# Nanobody design against the exodeoxyribonuclease VII small subunit

The most distinctive residue of this site is a phenylalanine, the only aromatic side chain in a helical surface made mostly of leucine, isoleucine, valine, methionine and alanine. Two glutamates and a serine add polar points to that greasy stretch. The target is a putative exodeoxyribonuclease VII small subunit from *Pseudomonas*, part of an enzyme that degrades single-stranded DNA. The binder is a nanobody, a single antibody domain that reaches its target through three loops (CDR1, CDR2 and CDR3) and, here, part of its framework.

Target sequence: MSSDVRATYEENAAFIKATVERLERGEVSIDELESIAAQMSQSFQFCQDRLAKTRQVVAETMKQAAPASDC

Starting nanobody sequence: QVQLQESGGGLVQPGGSLRLSCAASGDLSSLIMAGWYRQSPGKQRELVATILNEGFVIHVYSVKGRFTISRENAKNAWYLQMNSLKPEDTGVYYCHAAFSGSRSSWGQGTQVTVSS

Backbone model:
């Protein structure tokens, strides 16, 4: 298939971390820049989407787990 | 067709500050990254700082703690606040935008000179 998409939060977070380190060291050439930008955006979006879903699940669980309770 | 225009460059003494501005015109809906590059005399153009459309900020180590990139979405602009400037920061500073579909735009550059 045309591209390997990083499938897990951990894989995408590791890619972001490694790519950030390359950028901070100045190790990304101008020729690579557009590809790197696209890949970083894709991985960042993946991670944000997973976090947003996790926040939704936690919020819904907390509503169900803590109705106005009698102690 | 995004056009970028830099402003804010100039001559400043070591230890001084400058604020660069990049104004963008055109369609930014596919923007991925917005940033600043510089080209020092005799060197290749290199990254200084960039901000992803999602808000994540990256500064190269040589400017970390001294420079701050920021973005103002309402004005289609991003900025580079440069503090504690050093002679090695001298160069032409270019704003840059990368878009989906492997497209990018560059400004024409603004000169920053740090010397006594």
């Amino acid at each position: 298939m045309s591209s390997d998409v990083r499938a897990t939060y951990e894989e995408n977070a590791a890619f972001i971390k490694a790519t950030v380190e390359r950028l901070e060291r100045g190790e990304v050439s101008i020729d690579e820049l557009e590809s790197i930008a696209a890949q970083m955006s894709q991985s960042f979006q993946f991670c944000q989407d997973r976090l947003a879903k996790t926040r939704q699940v936690v919020a819904e669980t907390m509503k169900q787990a803590a109705p106005a309770s009698d102690c | 067709q995004v056009q970028l225009q830099e402003s804010g460059g100039g001559l400043v003494q070591p230890g001084g500050s400058l604020r660069l501005s990049c104004a963008a015109s055109g369609d930014l809906s596919s923007l991925i990254m917005a940033g600043w590059y510089r080209q020092s005399p005799g060197k290749q153009r290199e990254l200084v700082a960039t901000i992803l459309n999602e808000g994540f900020v990256i500064h190269v180590y040589s400017v970390k703690g001294r420079f701050t990139i920021s973005r103002e979405n309402a004005k289609n602009a991003w900025y580079l606040q440069m503090n504690s400037l050093k002679p090695e920061d001298t160069g032409v500073y270019y704003c840059h935008a990368a878009f989906s579909g492997s497209r990018s735009s560059w400004g024409q550059g603004t000169q920053v000179t740090v010397s006594s």

Both chains are numbered sequentially, so the nanobody numbers do not follow an antibody scheme.

In the starting model, the binder's CDR2 covered the target's Phe44, with Leu52, Glu54 and Phe56 all touching it. Phe56 and Ile58 also reached the target's Val20. CDR1 lay over the target's Ala37 through Ile32 and Met33, while CDR3 met the target's Glu34 through Ser104. Framework residues Tyr61 and Lys64 held the target's Glu24, the lysine by a salt bridge.

The structures are computed, and so is every effect reported here, each judged from a structure prediction model's own rating of the interface; nothing was measured. Each step started from the reference, meaning the best-ranked design so far.

## 1. Leu52Ile

Given Leu52Ile, the model expected binding that was essentially unaltered, and the reference stayed as it was. Leu52 sits in CDR2, where it touched the target's Met40 and Phe44. Isoleucine kept the Met40 contact but lost the one to Phe44. The two side chains are equally greasy and similar in size, which probably explains why the swap mattered so little.

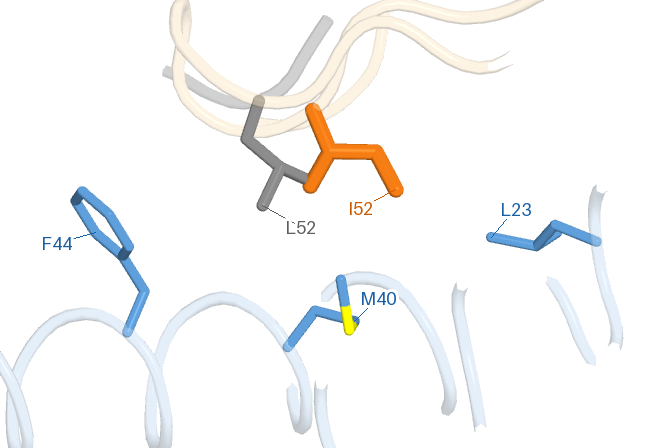
Close-up of Leu52Ile, with the old side chain gray, the new one orange and the target's Leu23, Met40 and Phe44 blue. Only one of the repeated predictions is pictured each time, with dashes for its possible hydrogen bonds; the description keeps to bonds found in a majority of the models.

## 2. Met33Phe/Ile58Leu

Benchmarked against the reference, the Met33Phe/Ile58Leu variant was predicted to bind worse, and neither mutation was kept. Met33, in CDR1, had rested against the target's Ala37; Ile58, at the far end of CDR2, had covered Val20 and Leu23. In the variant, the model could not place either new side chain with confidence. Both replacements were nonpolar, so lost greasiness is not an obvious cause, and the pair leaves open which mutation did the harm.

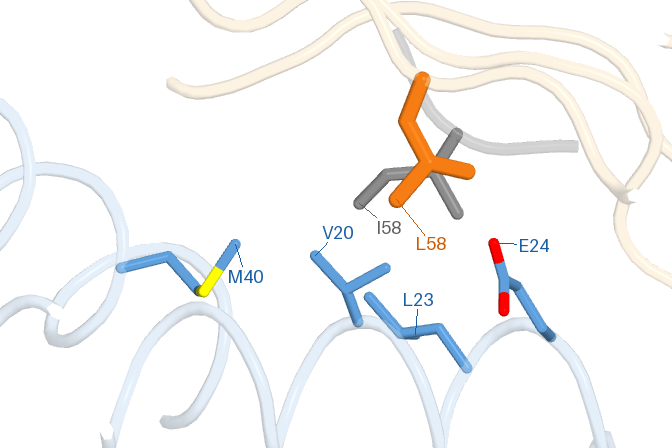
Close-up of Ile58Leu beside the target's Val20, Leu23, Glu24 and Met40.

## 3. Phe56Tyr/Ser102Ala/Ser104Ala

With Phe56Tyr/Ser102Ala/Ser104Ala, the binder's engagement with the target was predicted to be about preserved, so the reference did not change. In CDR2, Tyr56 kept Phe56's contacts with the target's Val20 and Phe44. In CDR3, position 102 had only marginal contact with Glu34 either way. Ala104 still touched Glu34 but gave up both hydrogen bonds Ser104 had made, one from its backbone and one from its side chain. Apparently those bonds were not essential to the predicted binding, though a small gain elsewhere could have masked their loss.

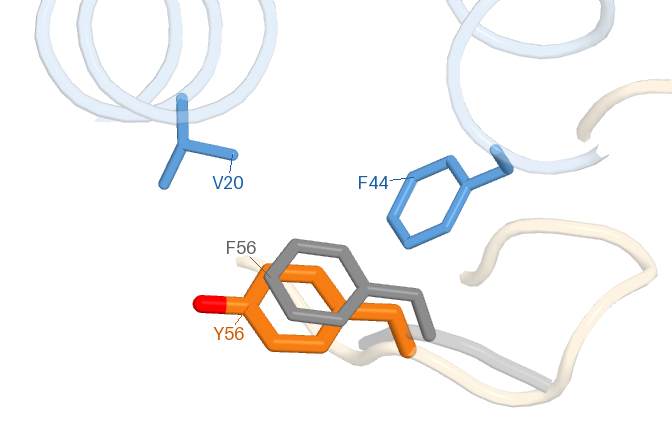
Close-up of Phe56Tyr beside the target's Val20 and Phe44.

## 4. Ile32Val/Phe56Tyr

For the Ile32Val/Phe56Tyr variant, predicted affinity roughly matched that of the reference, which was retained. Ile32, in CDR1, had touched the target's Ala37, Ala38 and Ser41. Valine, one carbon shorter, kept Ala37 and Ser41 but dropped Ala38. Tyr56 again held Val20 and Phe44. Both new side chains largely preserved the surface they replaced, which likely accounts for the small effect.

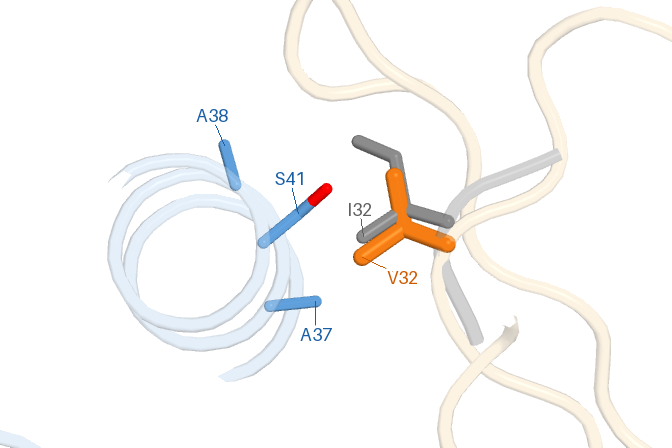
Close-up of Ile32Val beside the target's Ala37, Ala38 and Ser41.

## 5. Glu54Ile/Ile58Asn

Following Glu54Ile/Ile58Asn, the target was predicted to be bound worse than by the reference, and both mutations were dropped. Glu54, in CDR2, had hydrogen-bonded to the target's Ser41 and lain against Phe44, while Ile58 had covered Val20 and Leu23. The model placed neither replacement reliably. Asparagine is polar and a poor match for that valine and leucine, so it may have contributed, but the two mutations were never separated.

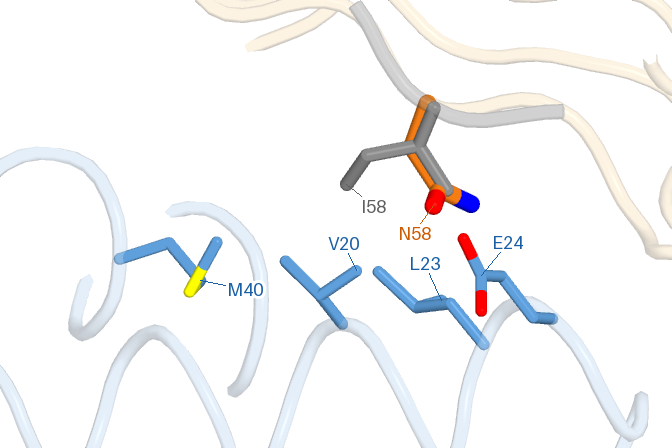
Close-up of Ile58Asn beside the target's Val20, Leu23, Glu24 and Met40.

## 6. Ser104Gly

The binder was altered by Ser104Gly alone, and its predicted grip on the target was thereby tightened. The mutation was carried forward. Ser104, in CDR3, had touched the target's Glu34 and bonded to it through both backbone and side chain. Glycine has no side chain, so only the backbone hydrogen bond remained, while the binder's His96 gained a hydrogen bond to the same glutamate. That new bond may have offset the lost one, but the contacts do not fully explain a net gain.

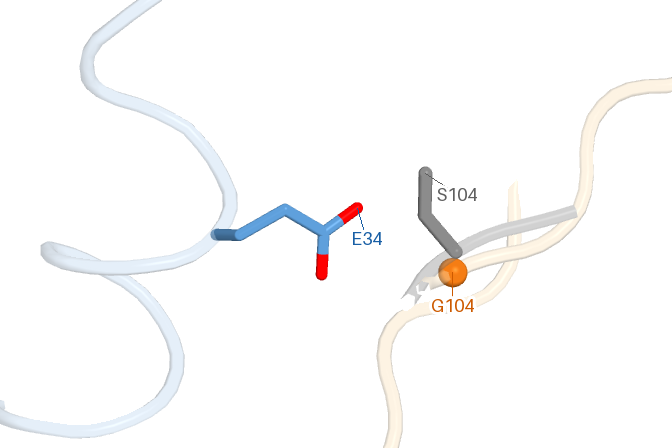
Close-up of Ser104Gly beside the target's Glu34.

## 7. Ile58Val

Given Ile58Val on the Gly104 reference, the model expected binding that was about unaltered, and the mutation was not adopted. Val58 kept its CDR2 predecessor's contacts with the target's Val20 and Leu23 and also touched Glu24. Elsewhere, the binder's Ile32 picked up Ala38. Valine is slightly smaller than isoleucine but just as nonpolar, which probably suited this patch equally well.

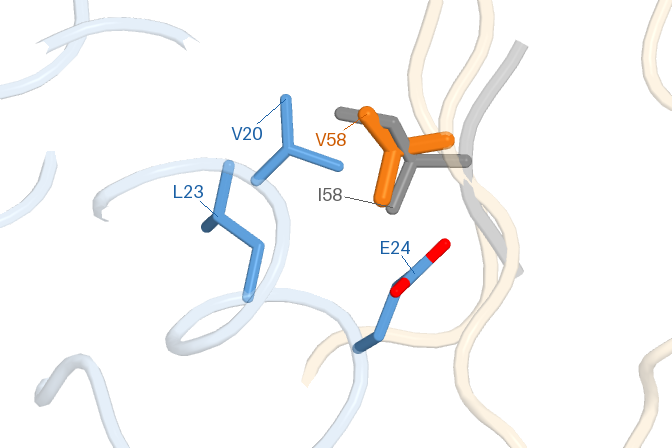
Close-up of Ile58Val beside the target's Val20, Leu23 and Glu24.

## 8. Asn53Gly/Phe56Leu/Gly104Ser

Benchmarked against the reference, the Asn53Gly/Phe56Leu/Gly104Ser variant was predicted to bind about equally well, and the reference stood. Position 53 in CDR2 had no steady contact with the target before or after. Leu56 kept Phe44 but lost Val20. The restored Ser104 regained its side-chain hydrogen bond to Glu34, while His96 lost its own. Because the return to serine came with two other mutations, this step neither confirms nor cancels the predicted benefit of Gly104.

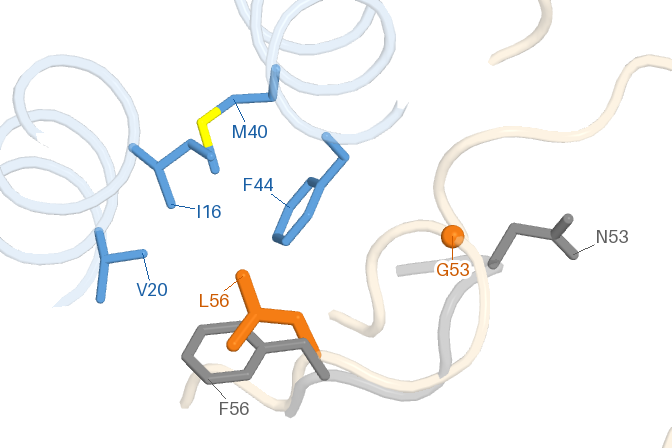
Close-up of Phe56Leu and Asn53Gly beside the target's Ile16, Val20, Met40 and Phe44.

## 9. Ala98Ile

With Ala98Ile in CDR3, the binder's engagement with the target was predicted to be enhanced, and Ile98 joined Gly104 in the reference. Ala98 had only brushed the target's Glu34 and Ala37. Isoleucine made fuller contact with both and added Leu33. Nearby, the binder's Met33 gained Leu33, Tyr37 shifted from Leu33 to Ile30, and Trp106 let go of Leu33. The larger nonpolar side chain most likely helped by covering more of the greasy surface around Leu33 and Ala37.

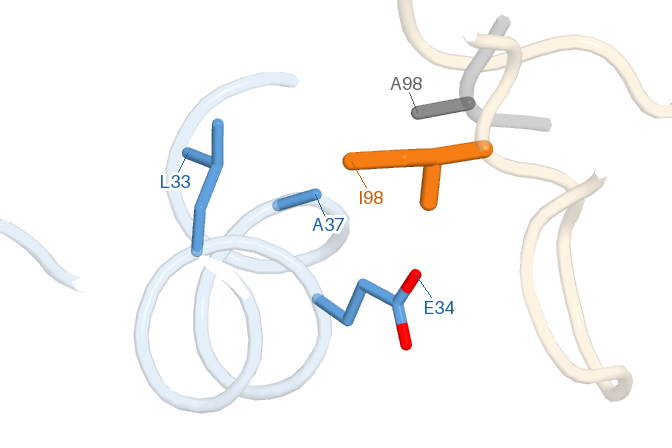
Close-up of Ala98Ile beside the target's Leu33, Glu34 and Ala37.

## 10. Ile98Leu/Gly104Val

For the Ile98Leu/Gly104Val variant, affinity was predicted to be far lower than for the reference, and both mutations were rejected. Leu98 touched only Ala37 on the target, losing Leu33 and Glu34. Val104 had the same marginal contact with Glu34 as glycine, but His96 lost both its hydrogen bond and its packing against that residue. Leucine is as nonpolar as isoleucine, so the side chain's shape, the bulk added at position 104, or both may have been at fault. The pair cannot separate them.

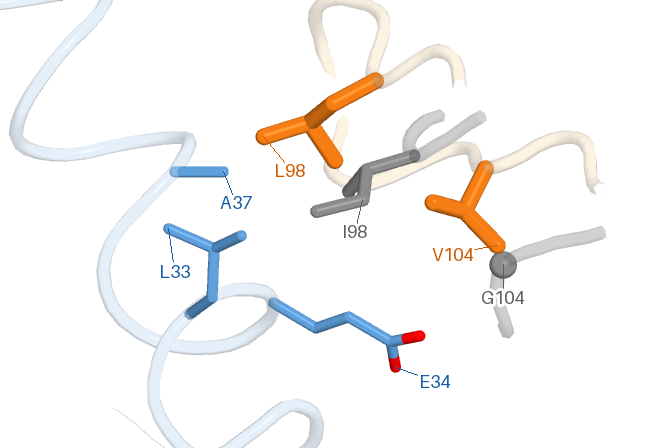
Close-up of Ile98Leu and Gly104Val beside the target's Leu33, Glu34 and Ala37.

## 11. Phe56Arg

Following Phe56Arg, the target was predicted to be bound about as well as by the reference, which was left unchanged. In CDR2, Phe56 had covered the target's Val20 and Phe44. Arginine made only marginal contact with Ile16, Val20 and Cys71. His96 also lost its contacts with Glu34, while Tyr37 regained Leu33. That so little changed suggests the aromatic ring at position 56 contributed little to the predicted binding.

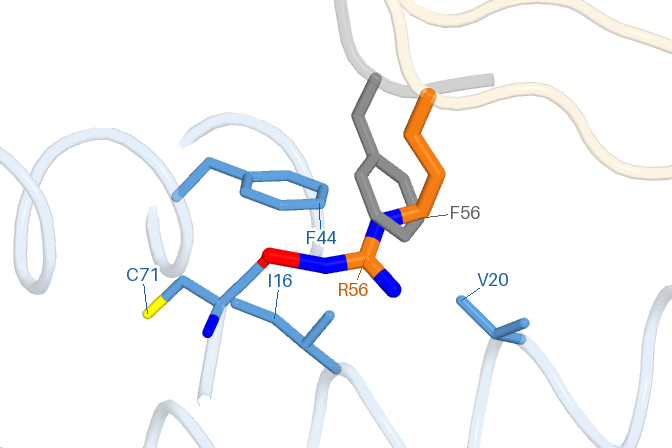
Close-up of Phe56Arg beside the target's Ile16, Val20, Phe44 and Cys71.

## 12. Met33Glu

The binder was altered by Met33Glu in CDR1, and its predicted grip on the target was thereby greatly loosened. The reference kept its methionine. Met33 had lain among the target's Leu33, Ala37 and Met40, all nonpolar. The model could not place Glu33 with confidence. A negative charge is costly to bury against such a surface, which is the likeliest reason for the large drop.

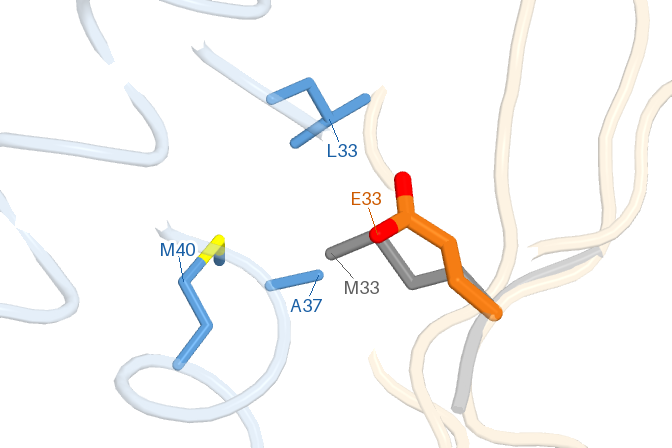
Close-up of Met33Glu, laid onto the earlier design's pose, beside the target's Leu33, Ala37 and Met40.

## 13. Glu54Ser

Given Glu54Ser, the model expected binding that was about unaltered, and Glu54 stayed. In CDR2, the glutamate had hydrogen-bonded to the target's Ser41 and touched Phe44. The much smaller serine lost that bond and only grazed Phe44 and Gln48. The glutamate's contacts therefore seem to have added little to the predicted binding.

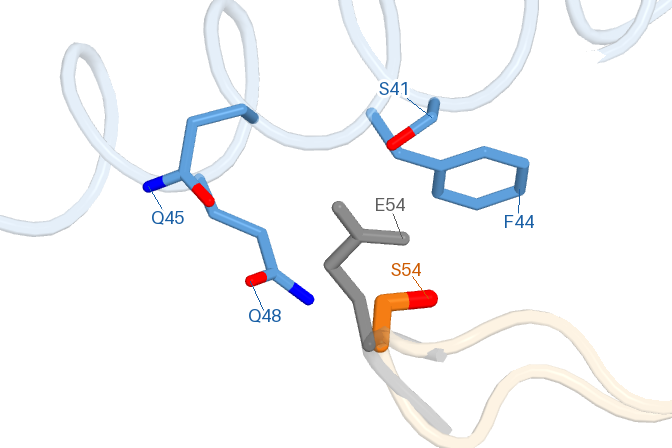
Close-up of Glu54Ser beside the target's Ser41, Phe44, Gln45 and Gln48.

## 14. Glu54His

Benchmarked against the reference, the Glu54His variant was predicted to bind about equally well, so the glutamate was again retained. Histidine kept the contact with the target's Phe44, added Gln48, and exchanged the hydrogen bond to Ser41 for one to Gln45. One polar contact replaced another, which may be why the prediction hardly moved.

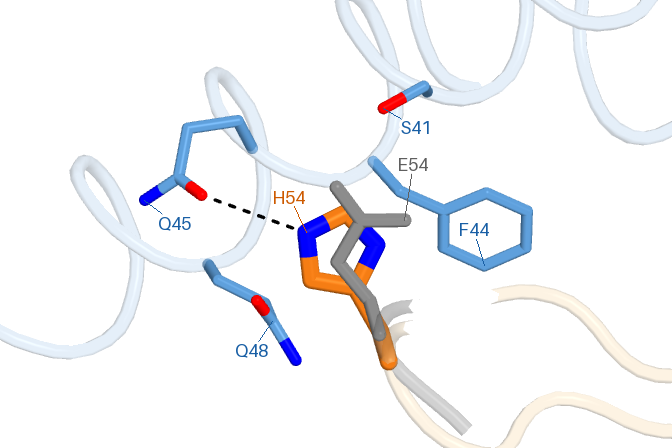
Close-up of Glu54His beside the target's Ser41, Phe44, Gln45 and Gln48.

## 15. Ile98Thr/Gly104Pro

With Ile98Thr/Gly104Pro, the binder's engagement with the target was predicted to be impaired, and neither CDR3 mutation was kept. Thr98 held the target's Leu33 but lost Glu34 and Ala37. Pro104 touched Glu34 as lightly as glycine had, and His96 lost its hydrogen bond there. Threonine is smaller and more polar than isoleucine, so it probably covered the greasy patch less well. Proline's part remains unknown.

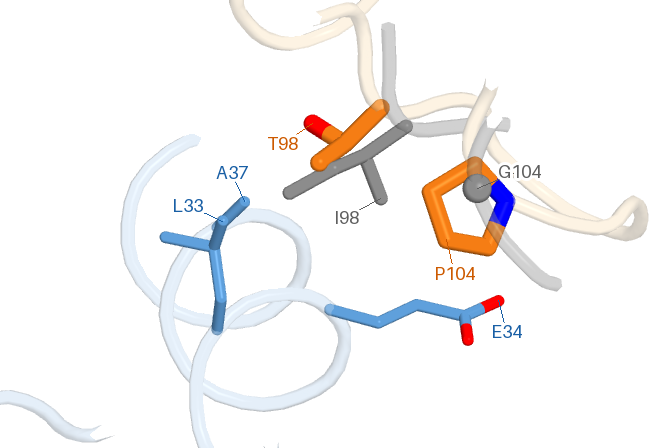
Close-up of Ile98Thr and Gly104Pro beside the target's Leu33, Glu34 and Ala37.

## 16. Phe56Tyr

For the Phe56Tyr variant, now tested alone, predicted affinity was about matched to that of the reference, which did not change. Tyr56 kept both of phenylalanine's CDR2 contacts, Val20 and Phe44 on the target. His96 lost its contacts with Glu34, as it had with Arg56, again without a clear change in the prediction. The ring was conserved, and the added hydroxyl seems to have been harmless.

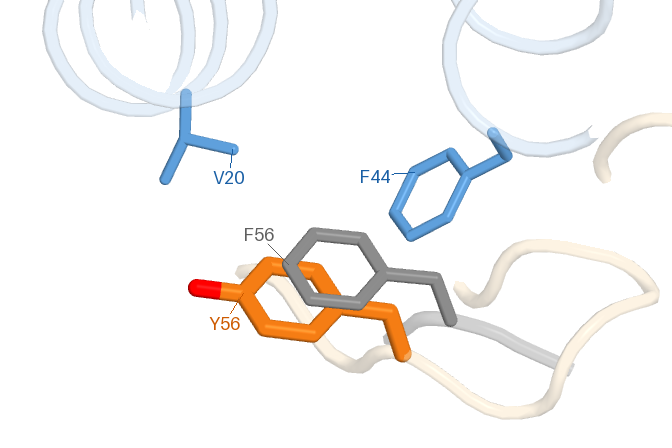
Close-up of Phe56Tyr beside the target's Val20 and Phe44.

## 17. Leu52Phe/Phe56Arg/Ile58Val

Following Leu52Phe/Phe56Arg/Ile58Val, the target was predicted to be bound better than by the reference, and all three CDR2 mutations were carried forward. Phe52 kept Leu52's contacts with the target's Met40 and Phe44 and added Leu23. Arg56 touched Phe44 but no longer Val20, while Val58 held Val20 and Leu23 and added Glu24. Phe56Arg and Ile58Val had each been about neutral alone, so the larger aromatic at 52 is a plausible source of the gain. It was never tested by itself, however.

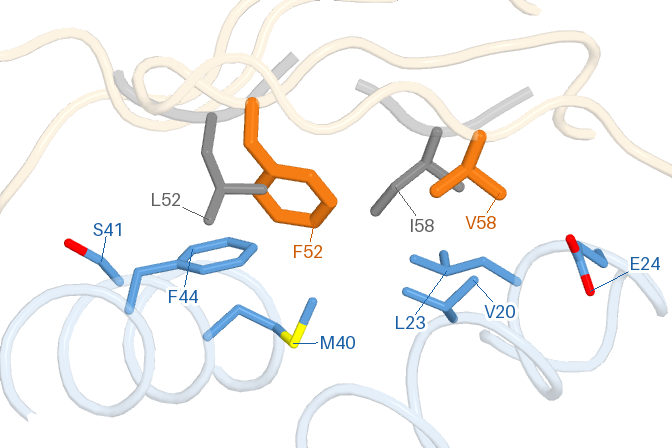
Close-up of Ile58Val and Leu52Phe beside the target's Val20, Leu23, Glu24, Met40, Ser41 and Phe44.

## 18. Ile32Leu/Glu54Phe

The binder was altered by Ile32Leu/Glu54Phe, and its predicted grip on the target was thereby tightened. Both mutations entered the reference. In CDR1, Leu32 kept Ala37 and exchanged Ser41 for Ala38. In CDR2, Phe54 covered the target's Met40, Ser41 and Phe44, where Glu54 had touched only Phe44, although Phe52 and Arg56 both let go of Phe44. A large aromatic plausibly suits this greasy area better than a charged side chain, but the two mutations' shares cannot be told apart.

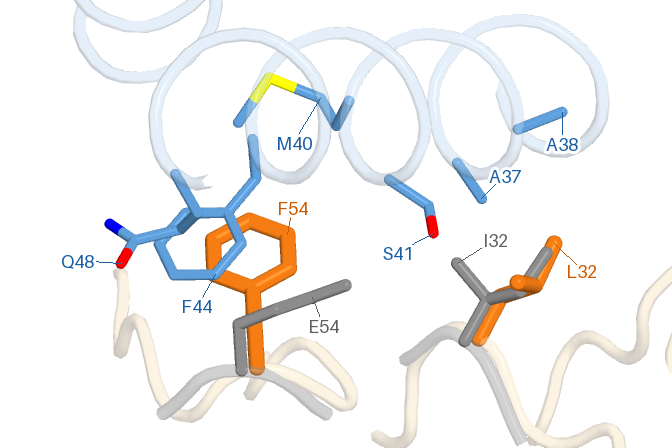
Close-up of Ile32Leu and Glu54Phe beside the target's Ala37, Ala38, Met40, Ser41, Phe44 and Gln48.

## 19. Gly104Gln

Given Gly104Gln, the model expected binding that was about unaltered, and glycine stayed in CDR3. Gly104 had made a backbone hydrogen bond to the target's Glu34. Glutamine bonded to Glu34 through its side chain instead and also lay against it. One hydrogen bond took the place of another, which may explain the level result.

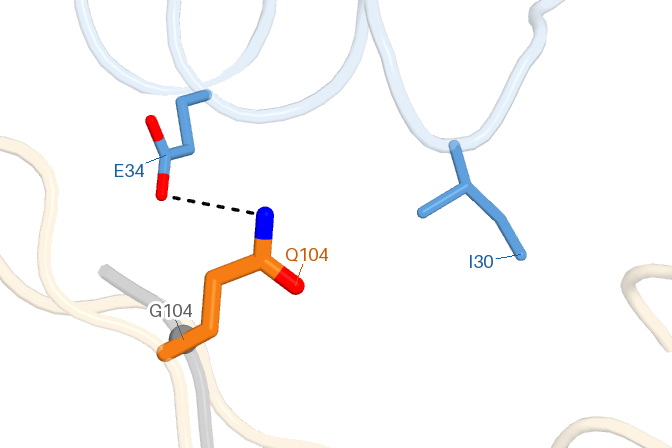
Close-up of Gly104Gln beside the target's Ile30 and Glu34.

## The final design

The overall best was the reference from step 18. It carried Ile32Leu, Leu52Phe, Glu54Phe, Phe56Arg, Ile58Val, Ala98Ile and Ser104Gly, and was predicted to bind far better than the starting design, with a confidently modelled interface.

Final nanobody sequence: QVQLQESGGGLVQPGGSLRLSCAASGDLSSLLMAGWYRQSPGKQRELVATIFNFGRVVHVYSVKGRFTISRENAKNAWYLQMNSLKPEDTGVYYCHAIFSGSRGSWGQGTQVTVSS

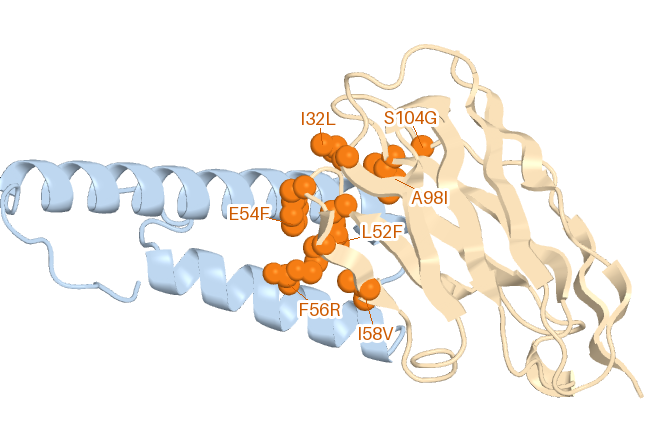
The whole final complex, with the target pale blue, the binder pale orange and the side chains that differ from the start shown as orange spheres.

## What this target wants from a binder

The predictions favored a broad nonpolar surface on the binder, held at its edges by a few polar contacts. In CDR3, position 98 gave the clearest lesson: isoleucine, tested alone, improved on alanine by covering the target's Leu33, Glu34 and Ala37. Leucine and threonine there came with poorer predictions, but always alongside a change at 104.

Position 33 in CDR1 called for an uncharged side chain. Methionine served well, glutamate was strongly disfavored, and phenylalanine was tried only in a losing pair. Neighboring position 32 accepted isoleucine, valine or leucine.

In CDR2, position 58 worked with isoleucine or valine against the target's Val20 and Leu23; leucine and asparagine appeared only in losing pairs. Phenylalanines at 52 and 54 belonged to winning combinations that reached Met40 and Phe44, though neither was isolated. Position 54 also tolerated serine and histidine, and position 56 was permissive, accepting tyrosine or arginine alone without a clear change.

At position 104, glycine improved on serine when tested alone, and glutamine later did about as well as glycine. Valine and proline are best avoided there until tested singly, since both appeared in losing pairs. Hydrogen bonds to the target's Glu34 came and went without reliably tracking the predictions, so they make a poor goal in themselves.

On the framework, Tyr61 and Lys64 kept their contacts with the target's Glu24 in the final model. Lysine's positive charge suits that glutamate, and keeping both residues is sensible, although neither was ever varied. Above all, the predictions warn against placing a negative charge opposite the target's Leu33, Ala37 and Met40.